The starting design is an antibody Fv modelled against large ribosomal subunit protein uL24 from Roseiflexus sp.

Target sequence: MHVKTGDEVLIITGKDRGKRGKIKEARPKEQRVIVEGLNIVKRHMKPRGPTRPGGIIEMEAPIHVSNVMLICPTCGRASRTGHRFLEETDHKGRPKKVRYCKACDAVIDE

Starting design: VH: QVQLVQSGAEVKKPGASVKVSCKASGYTFTDYIMHWVRQAPGQGLEWMGYINSKKNVRKYNEKFKGKATMTSDTSASTAYMELSSLRSDDTAVYYCARPLRIFYNEFEYWGQGTTVTVSS VL: DIVMTQSPSTLSASVGDRVTITCKASQSVLLLVAWYQQKPGKAPKLLISDASTLQSGVPSRFSGSGSGTEFTLTISSLQPDDFATYFCQQYFIGPNTFGQGTKLEIK

Computed backbone of the complex, before any changes:
């Protein structure tokens, strides 16, 4: 995924289009993220015993990563990302792979 | 509070250079990028580029590549913009501007402007 | 580059009037438009961010609306302090670009 937990993102589709927020949870297998305060939905929660009676609650629903753009921490632009290999290696001996901002060419992962 | 104070007006001949300064106070200088915007007489605003002093990254509007050089002195909390090979159409007011927030590009704080006049 | 086109270029109005200034983008900029007020000899002042968010200290008679390619700045009841030049700015794609400005004059 081009985004990670803690990144600031711009929403580019749906009811929150044009709004910005911080990723609080990334779900790589689903290719989705949960963004703080965005994509709020109402859910009908089933009763789960006498102490959990159910009802309608508001919660942040996952957003597919194709519907978000990274906001670069260096230039503040919503931008596409590329990848660059560093000279140093990871714990498996492979060249360390980092994201970079295509708008300003800065390394994002530090 | 946040304040951007620019150097004074300059009168230059064609072919000369000028270096405009922008001294920042009221915040941690390296936490925000500094933008430069120009306004030719009787005209609108043109974004020239920025410097991110923390990351040592610069981005210029293509129109001003080769004309403008943006630098900074973090120990003095001061950004600089140098214009080279001045021509009469470089006559304008030049502003430094700081974004509203770190991840934003709309400008809440502006310097008072530096008038650069290029005449023969 | 995204071109921001303001209309009108000049607007004559009286104190108490409702005025509307329009800014059109050459392609969608979502909500990423700001509005500035500039008085002669002064730096621009940020009024509105993200199309409609009023900045602290800006009078409530100012409002912004729009999304995508069309944006408006509205002054609900014009005051003497409001005669100035107004600029829109997009900050979504490419270099930051400004509208050419709208001069609001006393009539």
């Amino acid at each position: 995924m081009h985004v990670k937990t803690g990144d600031e993102v711009l929403i580019i589709t749906g009811k929150d289009r044009g709004k910005r927020g911080k990723i609080k949870e990334a779900r790589p297998k689903e290719q989705r993220v949960i963004v703080e305060g965005l994509n709020i939905v109402k859910r009908h929660m089933k009763p789960r015993g006498p102490t959990r009676p159910g009802g309608i609650i508001e919660m942040e629903a996952p957003i597919h990563v194709s519907n978000v753009m990274l906001i670069c921490p260096t230039c503040g632009r919503a931008s596409r990302t590329g990848h660059r290999f560093l000279e140093e290696t990871d714990h498996k001996g492979r060249p360390k792979k980092v994201r970079y901002c295509k708008a300003c060419d800065a390394v994002i992962d530090e | 509070q946040v304040q951007l104070v620019q150097s004074g007006a300059e009168v230059k001949k064609p072919g000369a250079s000028v270096k405009v300064s922008c001294k920042a106070s009221g915040y941690t200088f390296t936490d925000y990028i500094m933008h430069w915007v120009r306004q030719a007489p009787g005209q609108g605003l043109e974004w020239m580029g920025y410097i991110n002093s923390k990351k040592n990254v610069r981005k210029y509007n293509e129109k001003f590549k080769g004309k403008a050089t943006m630098t900074s002195d973090t120990s003095a909390s001061t950004a600089y913009m140098e214009l080279s090979s001045l021509r009469s159409d470089d006559t304008a007011v030049y502003y430094c501007a700081r974004p509203l927030r770190i991840f934003y590009n709309e400008f809440e704080y502006w310097g008072q402007g530096t008038t650069v006049t290029v005449s023969s | 580059d995204i071109v921001m086109t303001q209309s009108p270029s000049t607007l004559s109005a009286s104190v108490g009037d409702r005025v509307t200034i329009t800014c059109k983008a050459s392609q969608s900029v979502l909500l990423l438009v700001a509005w500035y007020q500039q008085k002669p000899g002064k730096a621009p002042k940020l009024l509105i961010s993200d199309a409609s968010t009023l900045q602290s200290g800006v009078p409530s008679r100012f409002s912004g609306s729009g999304s995508g390619t069309e944006f408006t700045l509205t002054i609900s009841s014009l005051q003497p302090d409001d005669f100035a030049t107004y600029f829109c700015q997009q900050y979504f794609i490419g270099p930051n670009t400004f509208g050419q400005g709208t001069k609001l004059e006393i009539k």

Residues are numbered sequentially along each chain. However plausible they appear, all structures and binding effects described here are computed, not measured.

The heavy chain covers a target loop, with Ile33 and Tyr50 against target Cys75, and Asn52, Lys55 and Val57 around target Thr74. Heavy-chain Phe103 lies against target Glu8 and Pro73. Light-chain Leu30, Leu31, Leu32 and Phe92 spread over the surface around target Leu10 and Gly18. Target Arg20 forms salt bridges with heavy-chain Glu106 and light-chain Asp50, while target Arg77 hydrogen-bonds to CDR-L3. Each variant is made from, and compared with, the best design so far, called the reference.

## Variant 1: heavy-chain 103 and 105

Changing heavy-chain Phe103 to Tyr and Asn105 to Thr leaves computed binding about level. Within CDR-H3, the new ring reaches target Ile71, but the backbone hydrogen bond to target Arg20 disappears. Threonine merely rests against target Gly76, whereas asparagine hydrogen-bonds to the backbone there and at Cys75. Neither substitution is kept.

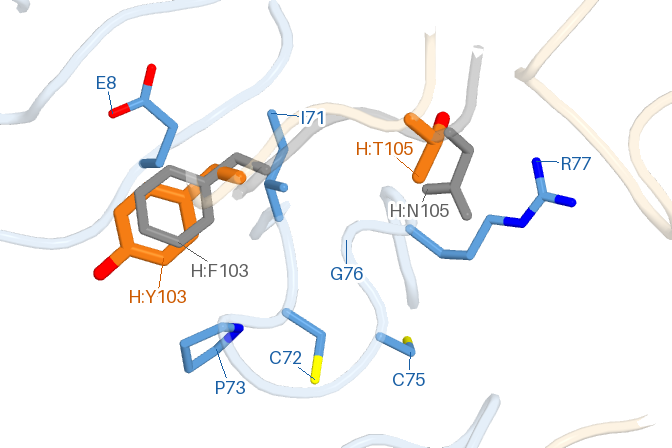
Heavy-chain Phe103 to Tyr and Asn105 to Thr, with old side chains gray, new ones orange, and target residues including Glu8, Pro73 and Gly76 blue. These views use one predicted model apiece and draw its polar contacts as dashes; the text goes by what most predictions agree on, which may be fewer bonds.

## Variant 2: light-chain 90

With light-chain Gln90 to Trp, computed binding goes down sharply. This CDR-L3 glutamine has no stable target contact, yet the variant cannot be placed reliably and is discarded. The bulky indole may distort the loop that meets target Arg77.

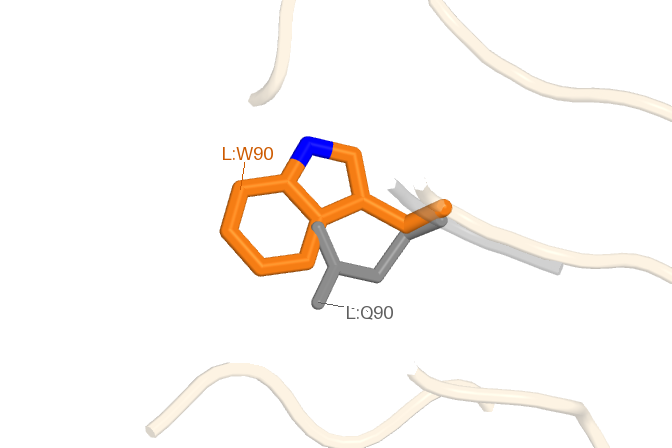
Light-chain Gln90 to Trp, with the reference superposed on the variant's pose and no target residue near enough to draw.

## Variant 3: heavy-chain 57

Heavy-chain Val57 to Phe makes little difference to computed binding. The larger CDR-H2 side chain still meets target Thr74 and extends to Cys104. Elsewhere, heavy-chain Ile33 leaves target Cys75, and heavy-chain Arg101 approaches the like-charged target Arg20, which may offset the added packing. Valine stays.

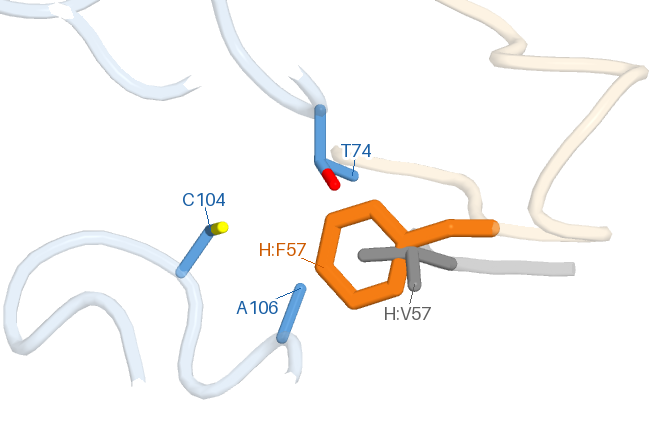
Heavy-chain Val57 to Phe beside target Thr74, Cys104 and Ala106.

## Variant 4: light-chain 50

After light-chain Asp50 to Glu, computed binding holds steady. The longer CDR-L2 acid preserves the salt bridge with target Arg20 and also lies against that residue, suggesting some latitude in side-chain length. The reference keeps aspartate.

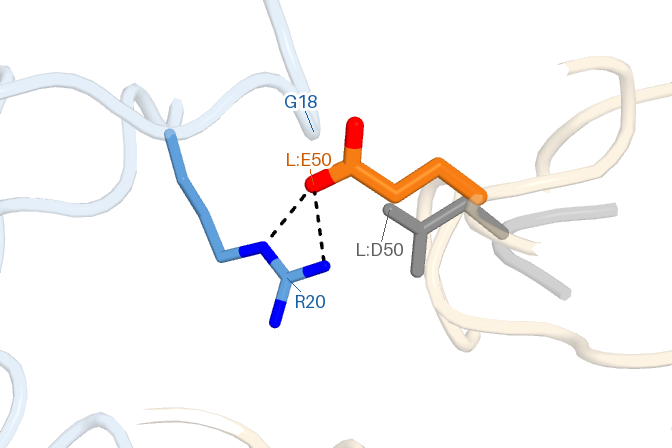
Light-chain Asp50 to Glu near target Gly18 and Arg20.

## Variant 5: heavy-chain 103

When heavy-chain Phe103 to Tyr is made alone, computed binding goes up. The ring remains against target Glu8 and Pro73, while the backbone hydrogen bond to target Arg20 is lost. No new partner appears for the hydroxyl, so the contacts do not explain the gain. This variant becomes the reference.

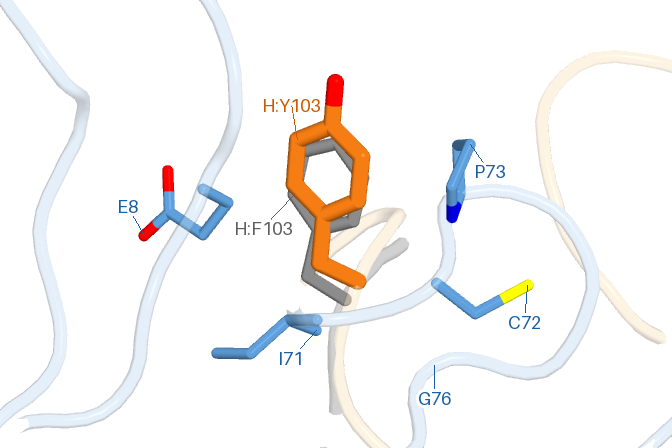
Heavy-chain Phe103 to Tyr among target Glu8, Ile71 and Pro73.

## Variant 6: light-chain 93

Light-chain Ile93 to Gln leaves computed binding essentially unchanged. Either residue only grazes target Arg77, which may be why polarity matters little here. The neighbouring light-chain Gly94 loses its backbone hydrogen bond to that arginine without evident cost. The substitution is not retained.

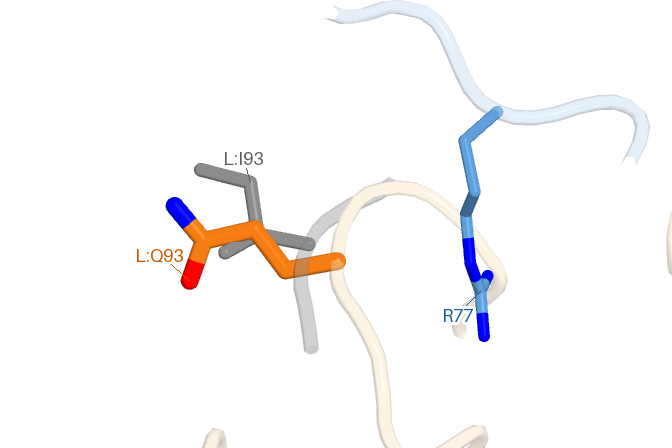
Light-chain Ile93 to Gln next to target Arg77.

## Variant 7: heavy-chain 103 and 106

Heavy-chain Tyr103 to Phe is combined with Glu106 to Asn, and computed binding goes up substantially. The restored phenylalanine contacts target Ile71 and Cys72 as well as Glu8 and Pro73, and recovers its backbone hydrogen bond to target Arg20. Heavy-chain Asn106 has no lasting target contact, so the glutamate's salt bridge with Arg20 is gone.

Both substitutions are carried forward. The new reference differs from the start only at heavy-chain 106, which ties its advantage over the start to asparagine. Since light-chain Asp50 already pairs with target Arg20, a second acid may cost more in desolvation or loop strain than it returns.

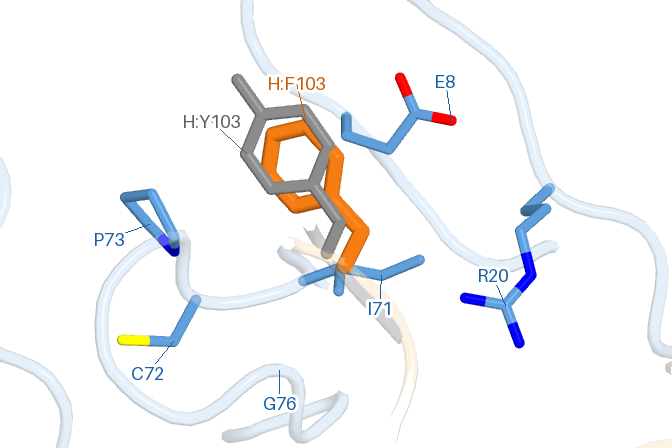
Heavy-chain Tyr103 to Phe with target Glu8, Arg20, Ile71, Cys72 and Pro73.

## Variant 8: heavy-chain 33 and 103

Pairing heavy-chain Ile33 to Pro with Phe103 to Tyr sends computed binding far down. In the reference, the isoleucine covers target Cys75 and the ring sits by target Pro73; the variant has no dependable pose and is dropped. Proline is the likelier cause, since it constrains the backbone and tyrosine is tolerated earlier, but it is not tested alone.

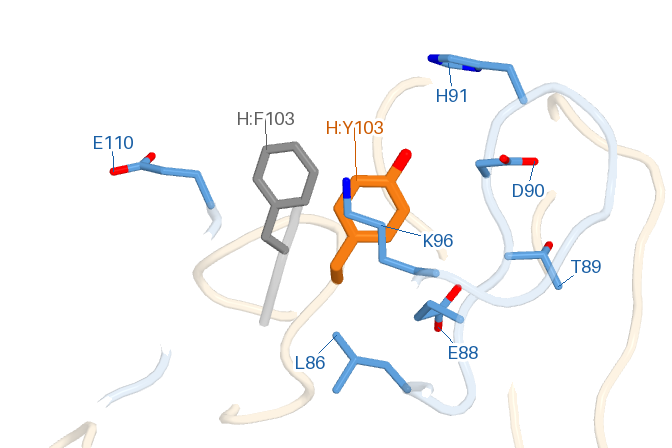
Heavy-chain Phe103 to Tyr, with the reference superposed on the variant's pose, near target Leu86, Glu88, His91 and Lys96.

## Variant 9: light-chain 92 and 95

With light-chain Phe92 to Glu and Pro95 to Glu, computed binding goes down steeply. The original ring covers target Leu10, and the proline skims target Arg77. No trustworthy pose emerges, and the pair is rejected. A carboxylate may suit the leucine surface poorly, and losing proline may loosen CDR-L3, but these effects cannot be separated.

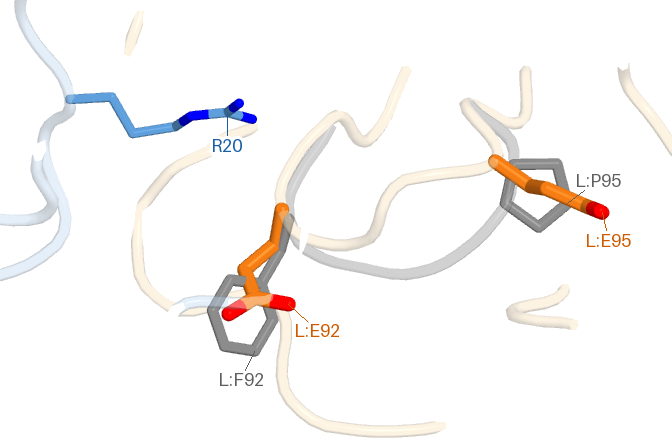
Light-chain Phe92 to Glu and Pro95 to Glu near target Arg20, with the reference superposed on the variant's pose.

## Variant 10: heavy-chain 52 and 103

Heavy-chain Asn52 to Phe and Phe103 to Lys together bring computed binding down markedly. The variant's placement is uncertain, and it is not kept. Phenylalanine cannot reproduce the asparagine's hydrogen bond to the backbone of target Thr74. Lysine, though complementary to target Glu8, removes the ring lying against target Ile71 and Pro73. Either loss could be responsible.

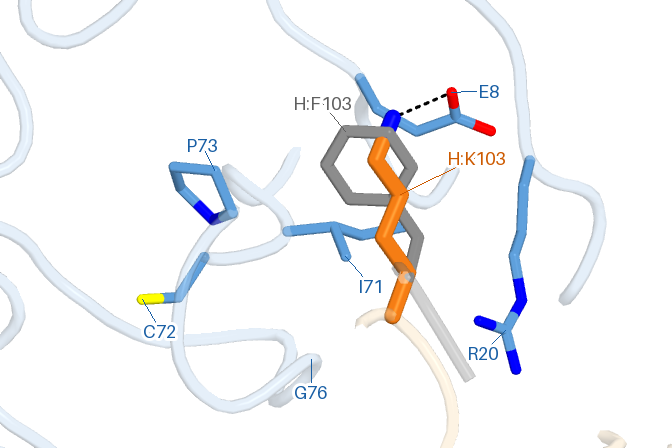
Heavy-chain Phe103 to Lys with target Glu8, Arg20, Ile71 and Pro73.

## Variant 11: heavy-chain 101

On changing heavy-chain Arg101 to Ser, computed binding goes up. Neither residue makes a persistent target contact, but the adjacent heavy-chain Ile102 now settles against target Pro73, while light-chain Ser28 loses a hydrogen bond to target Arg17. A small neutral residue may let CDR-H3 seat better or ease repulsion from target Arg20, which the arginine approaches in variant 3. Serine enters the reference.

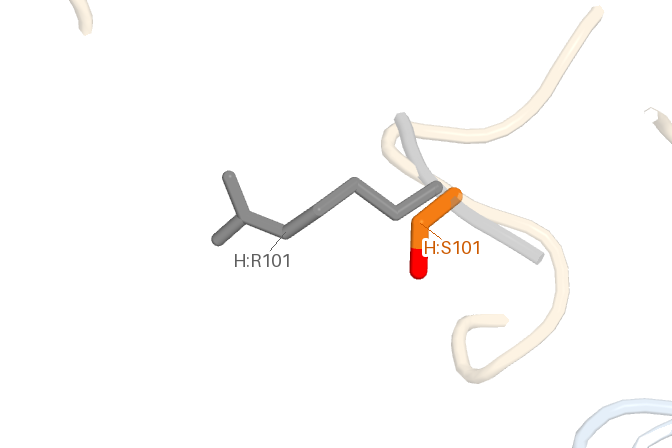
Heavy-chain Arg101 to Ser, with no target residue near enough to draw.

## Variant 12: heavy-chain 103

Heavy-chain Phe103 to Tyr, applied to this reference, scarcely moves computed binding. Both residues contact target Glu8, Ile71 and Pro73 and make the backbone hydrogen bond to target Arg20. The benefit in variant 5 therefore seems to depend on the surrounding loop sequence. Phenylalanine remains.

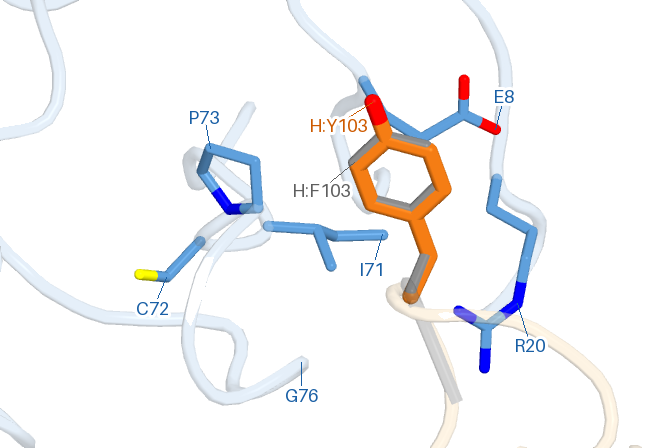
Heavy-chain Phe103 to Tyr beside target Glu8, Arg20, Ile71 and Pro73.

## Variant 13: heavy-chain 52 and light-chain 91

Combining heavy-chain Asn52 to Arg with light-chain Tyr91 to Gln gives much the same computed binding. The new arginine hydrogen-bonds to target Thr74 and the backbone of Pro73, replacing the asparagine's bond to the Thr74 backbone. Light-chain 91 exchanges a backbone hydrogen bond to target Arg77 for a bond to target Arg20. Heavy-chain Tyr104 and Asn105 lose hydrogen bonds to target Arg20 and Gly76 respectively, so the polar network appears rearranged without net gain. The reference stands.

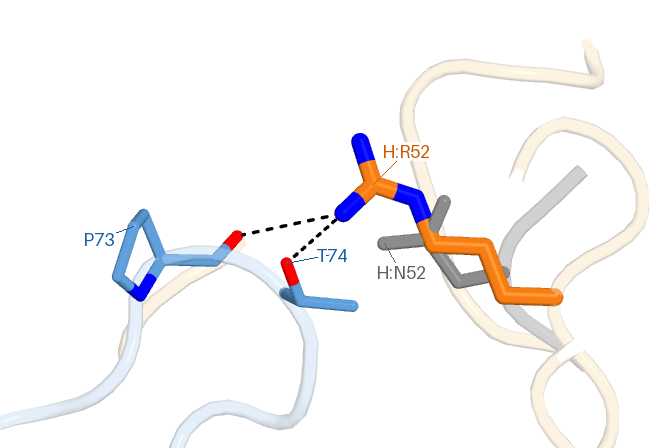
Heavy-chain Asn52 to Arg next to target Pro73 and Thr74.

## Variant 14: heavy-chain 57

Heavy-chain Val57 to Tyr has no appreciable effect on computed binding. Valine already reaches target Thr74 and Cys104 in this reference, and tyrosine meets the same residues, while heavy-chain Asn52 loses its packing against Thr74. As with phenylalanine, extra bulk seems to offer little, and it is not adopted.

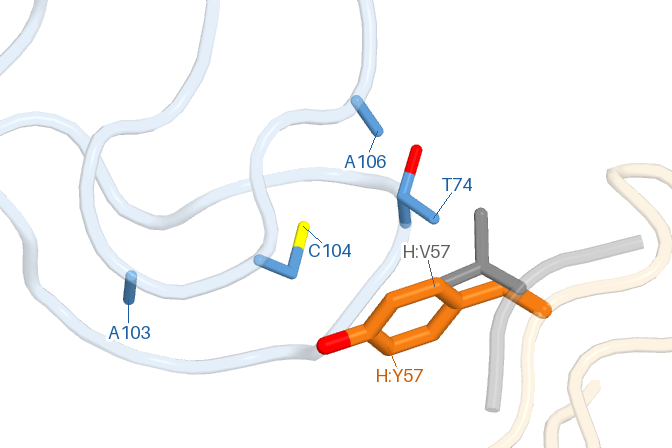
Heavy-chain Val57 to Tyr near target Thr74, Ala103, Cys104 and Ala106.

## Variant 15: heavy-chain 102 and 103

With heavy-chain Ile102 to Pro and Phe103 to Tyr, computed binding stays roughly where it is. Isoleucine contacts target Pro73 and shares a backbone hydrogen bond with target Gly76, whereas proline only brushes that loop. Tyrosine preserves the phenylalanine's contacts. New hydrogen bonds, from heavy-chain Lys59 to target Ala103 and from the light-chain Phe92 backbone to target Arg77, may compensate. Neither substitution is carried forward.

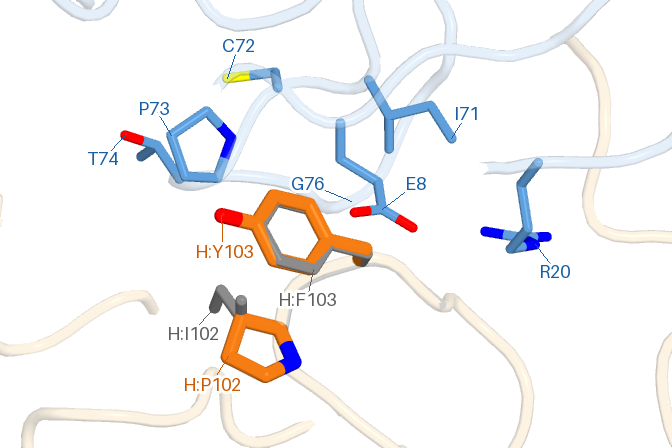
Heavy-chain Ile102 to Pro and Phe103 to Tyr with target Glu8, Arg20, Pro73 and Gly76.

## Variant 16: heavy-chain 33 and light-chain 50

Heavy-chain Ile33 to Val accompanies light-chain Asp50 to Gln, and computed binding goes down by a wide margin. The variant lacks a reliable pose and is set aside. Valine shortens the side chain covering target Cys75, and glutamine removes the remaining salt bridge to target Arg20. Losing the charge seems the more drastic change, although neither is isolated.

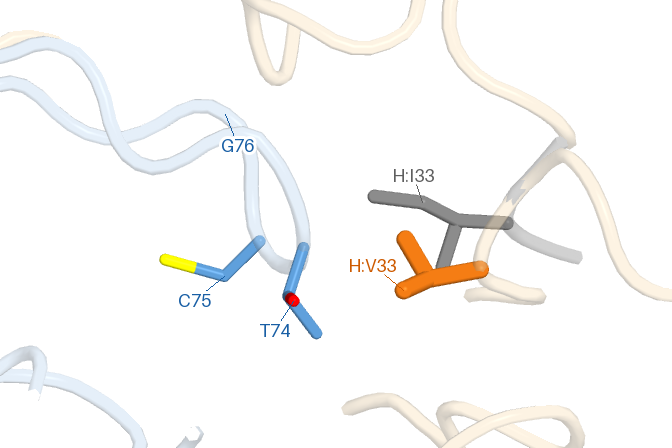
Heavy-chain Ile33 to Val beside target Thr74, Cys75 and Gly76.

## Variant 17: light-chain 31

Changing light-chain Leu31 to Ser keeps computed binding about even. Serine still contacts target Gly18, although light-chain Leu30 no longer does. A large hydrophobic side chain thus appears unnecessary at this CDR-L1 position. The reference retains leucine.

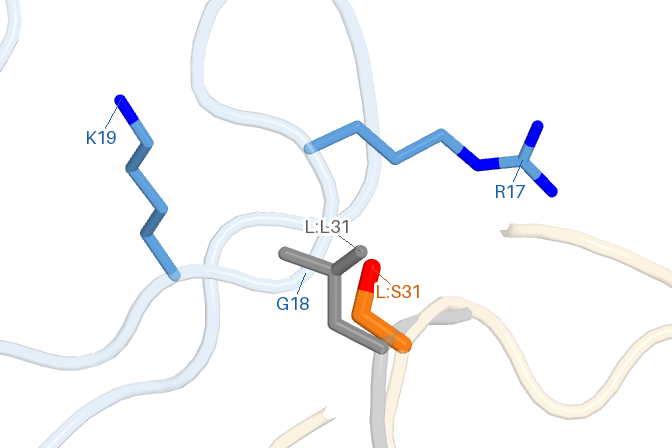
Light-chain Leu31 to Ser near target Arg17, Gly18 and Lys19.

## Variant 18: light-chain 92

After light-chain Phe92 to Ile, computed binding is little altered. Isoleucine gives up the contact with target Leu10 and only skirts target Arg77, which loses its hydrogen bond to light-chain Gly94. New contacts from heavy-chain Lys59 to target Ala103 and Cys104, and from heavy-chain Asn105 to target Arg77, may balance these losses. The substitution is not kept.

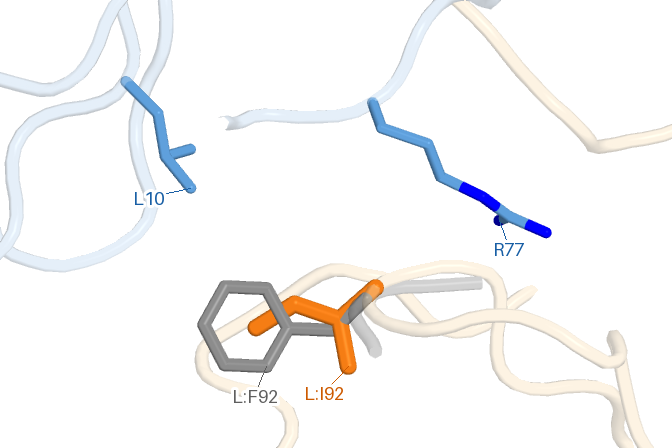
Light-chain Phe92 to Ile with target Leu10 and Arg77.

## The final design and the target's preferences

The best design overall is variant 11: VH: QVQLVQSGAEVKKPGASVKVSCKASGYTFTDYIMHWVRQAPGQGLEWMGYINSKKNVRKYNEKFKGKATMTSDTSASTAYMELSSLRSDDTAVYYCARPLSIFYNNFEYWGQGTTVTVSS VL: DIVMTQSPSTLSASVGDRVTITCKASQSVLLLVAWYQQKPGKAPKLLISDASTLQSGVPSRFSGSGSGTEFTLTISSLQPDDFATYFCQQYFIGPNTFGQGTKLEIK

It differs from the start by heavy-chain Arg101 to Ser and Glu106 to Asn. Its computed binding is far higher, and its interface is predicted with confidence.

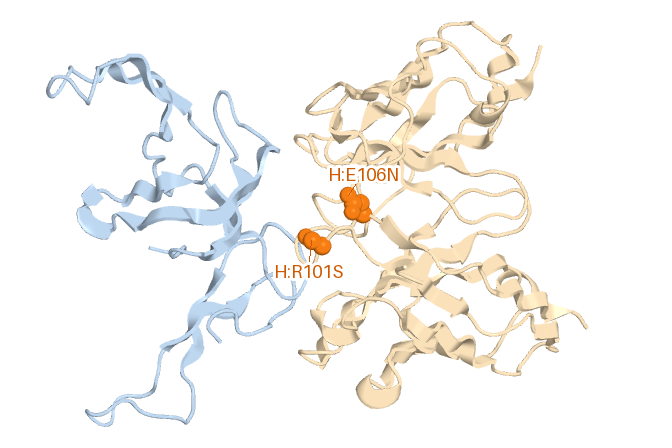
The final complex, with the target pale blue, the binder pale orange and the side chains that differ from the start as orange spheres.

The predictions favor neutral, polar residues at heavy-chain 101 and 106, though neither touches the target steadily in the final design. The CDR-H3 residues between them carry much of the interface. Heavy-chain 103 suits an aromatic ring, Phe or Tyr, against target Glu8, Ile71 and Pro73. Heavy-chain Tyr104 engages target Arg20, while heavy-chain Ile102 and Asn105 hydrogen-bond to the target loop's backbone but appear replaceable.

Around this core, the favored design keeps heavy-chain Ile33 and Tyr50 over target Cys75, and a hydrogen-bonding side chain at heavy-chain 52 beside target Thr74. An acid at light-chain 50, Asp or Glu, pairs with target Arg20. Hydrophobic light-chain residues 30, 32 and 92 cover target Leu10, and CDR-L3 offers hydrogen bonds to target Arg77. Heavy-chain 57 and light-chain 31 and 93 accept the alternatives tried without benefit.

The predictions argue directly against tryptophan at light-chain 90. On the weaker evidence of paired substitutions, they also discourage acids at light-chain 92 and 95, neutralizing light-chain 50, proline or valine at heavy-chain 33, phenylalanine at heavy-chain 52 and lysine at heavy-chain 103.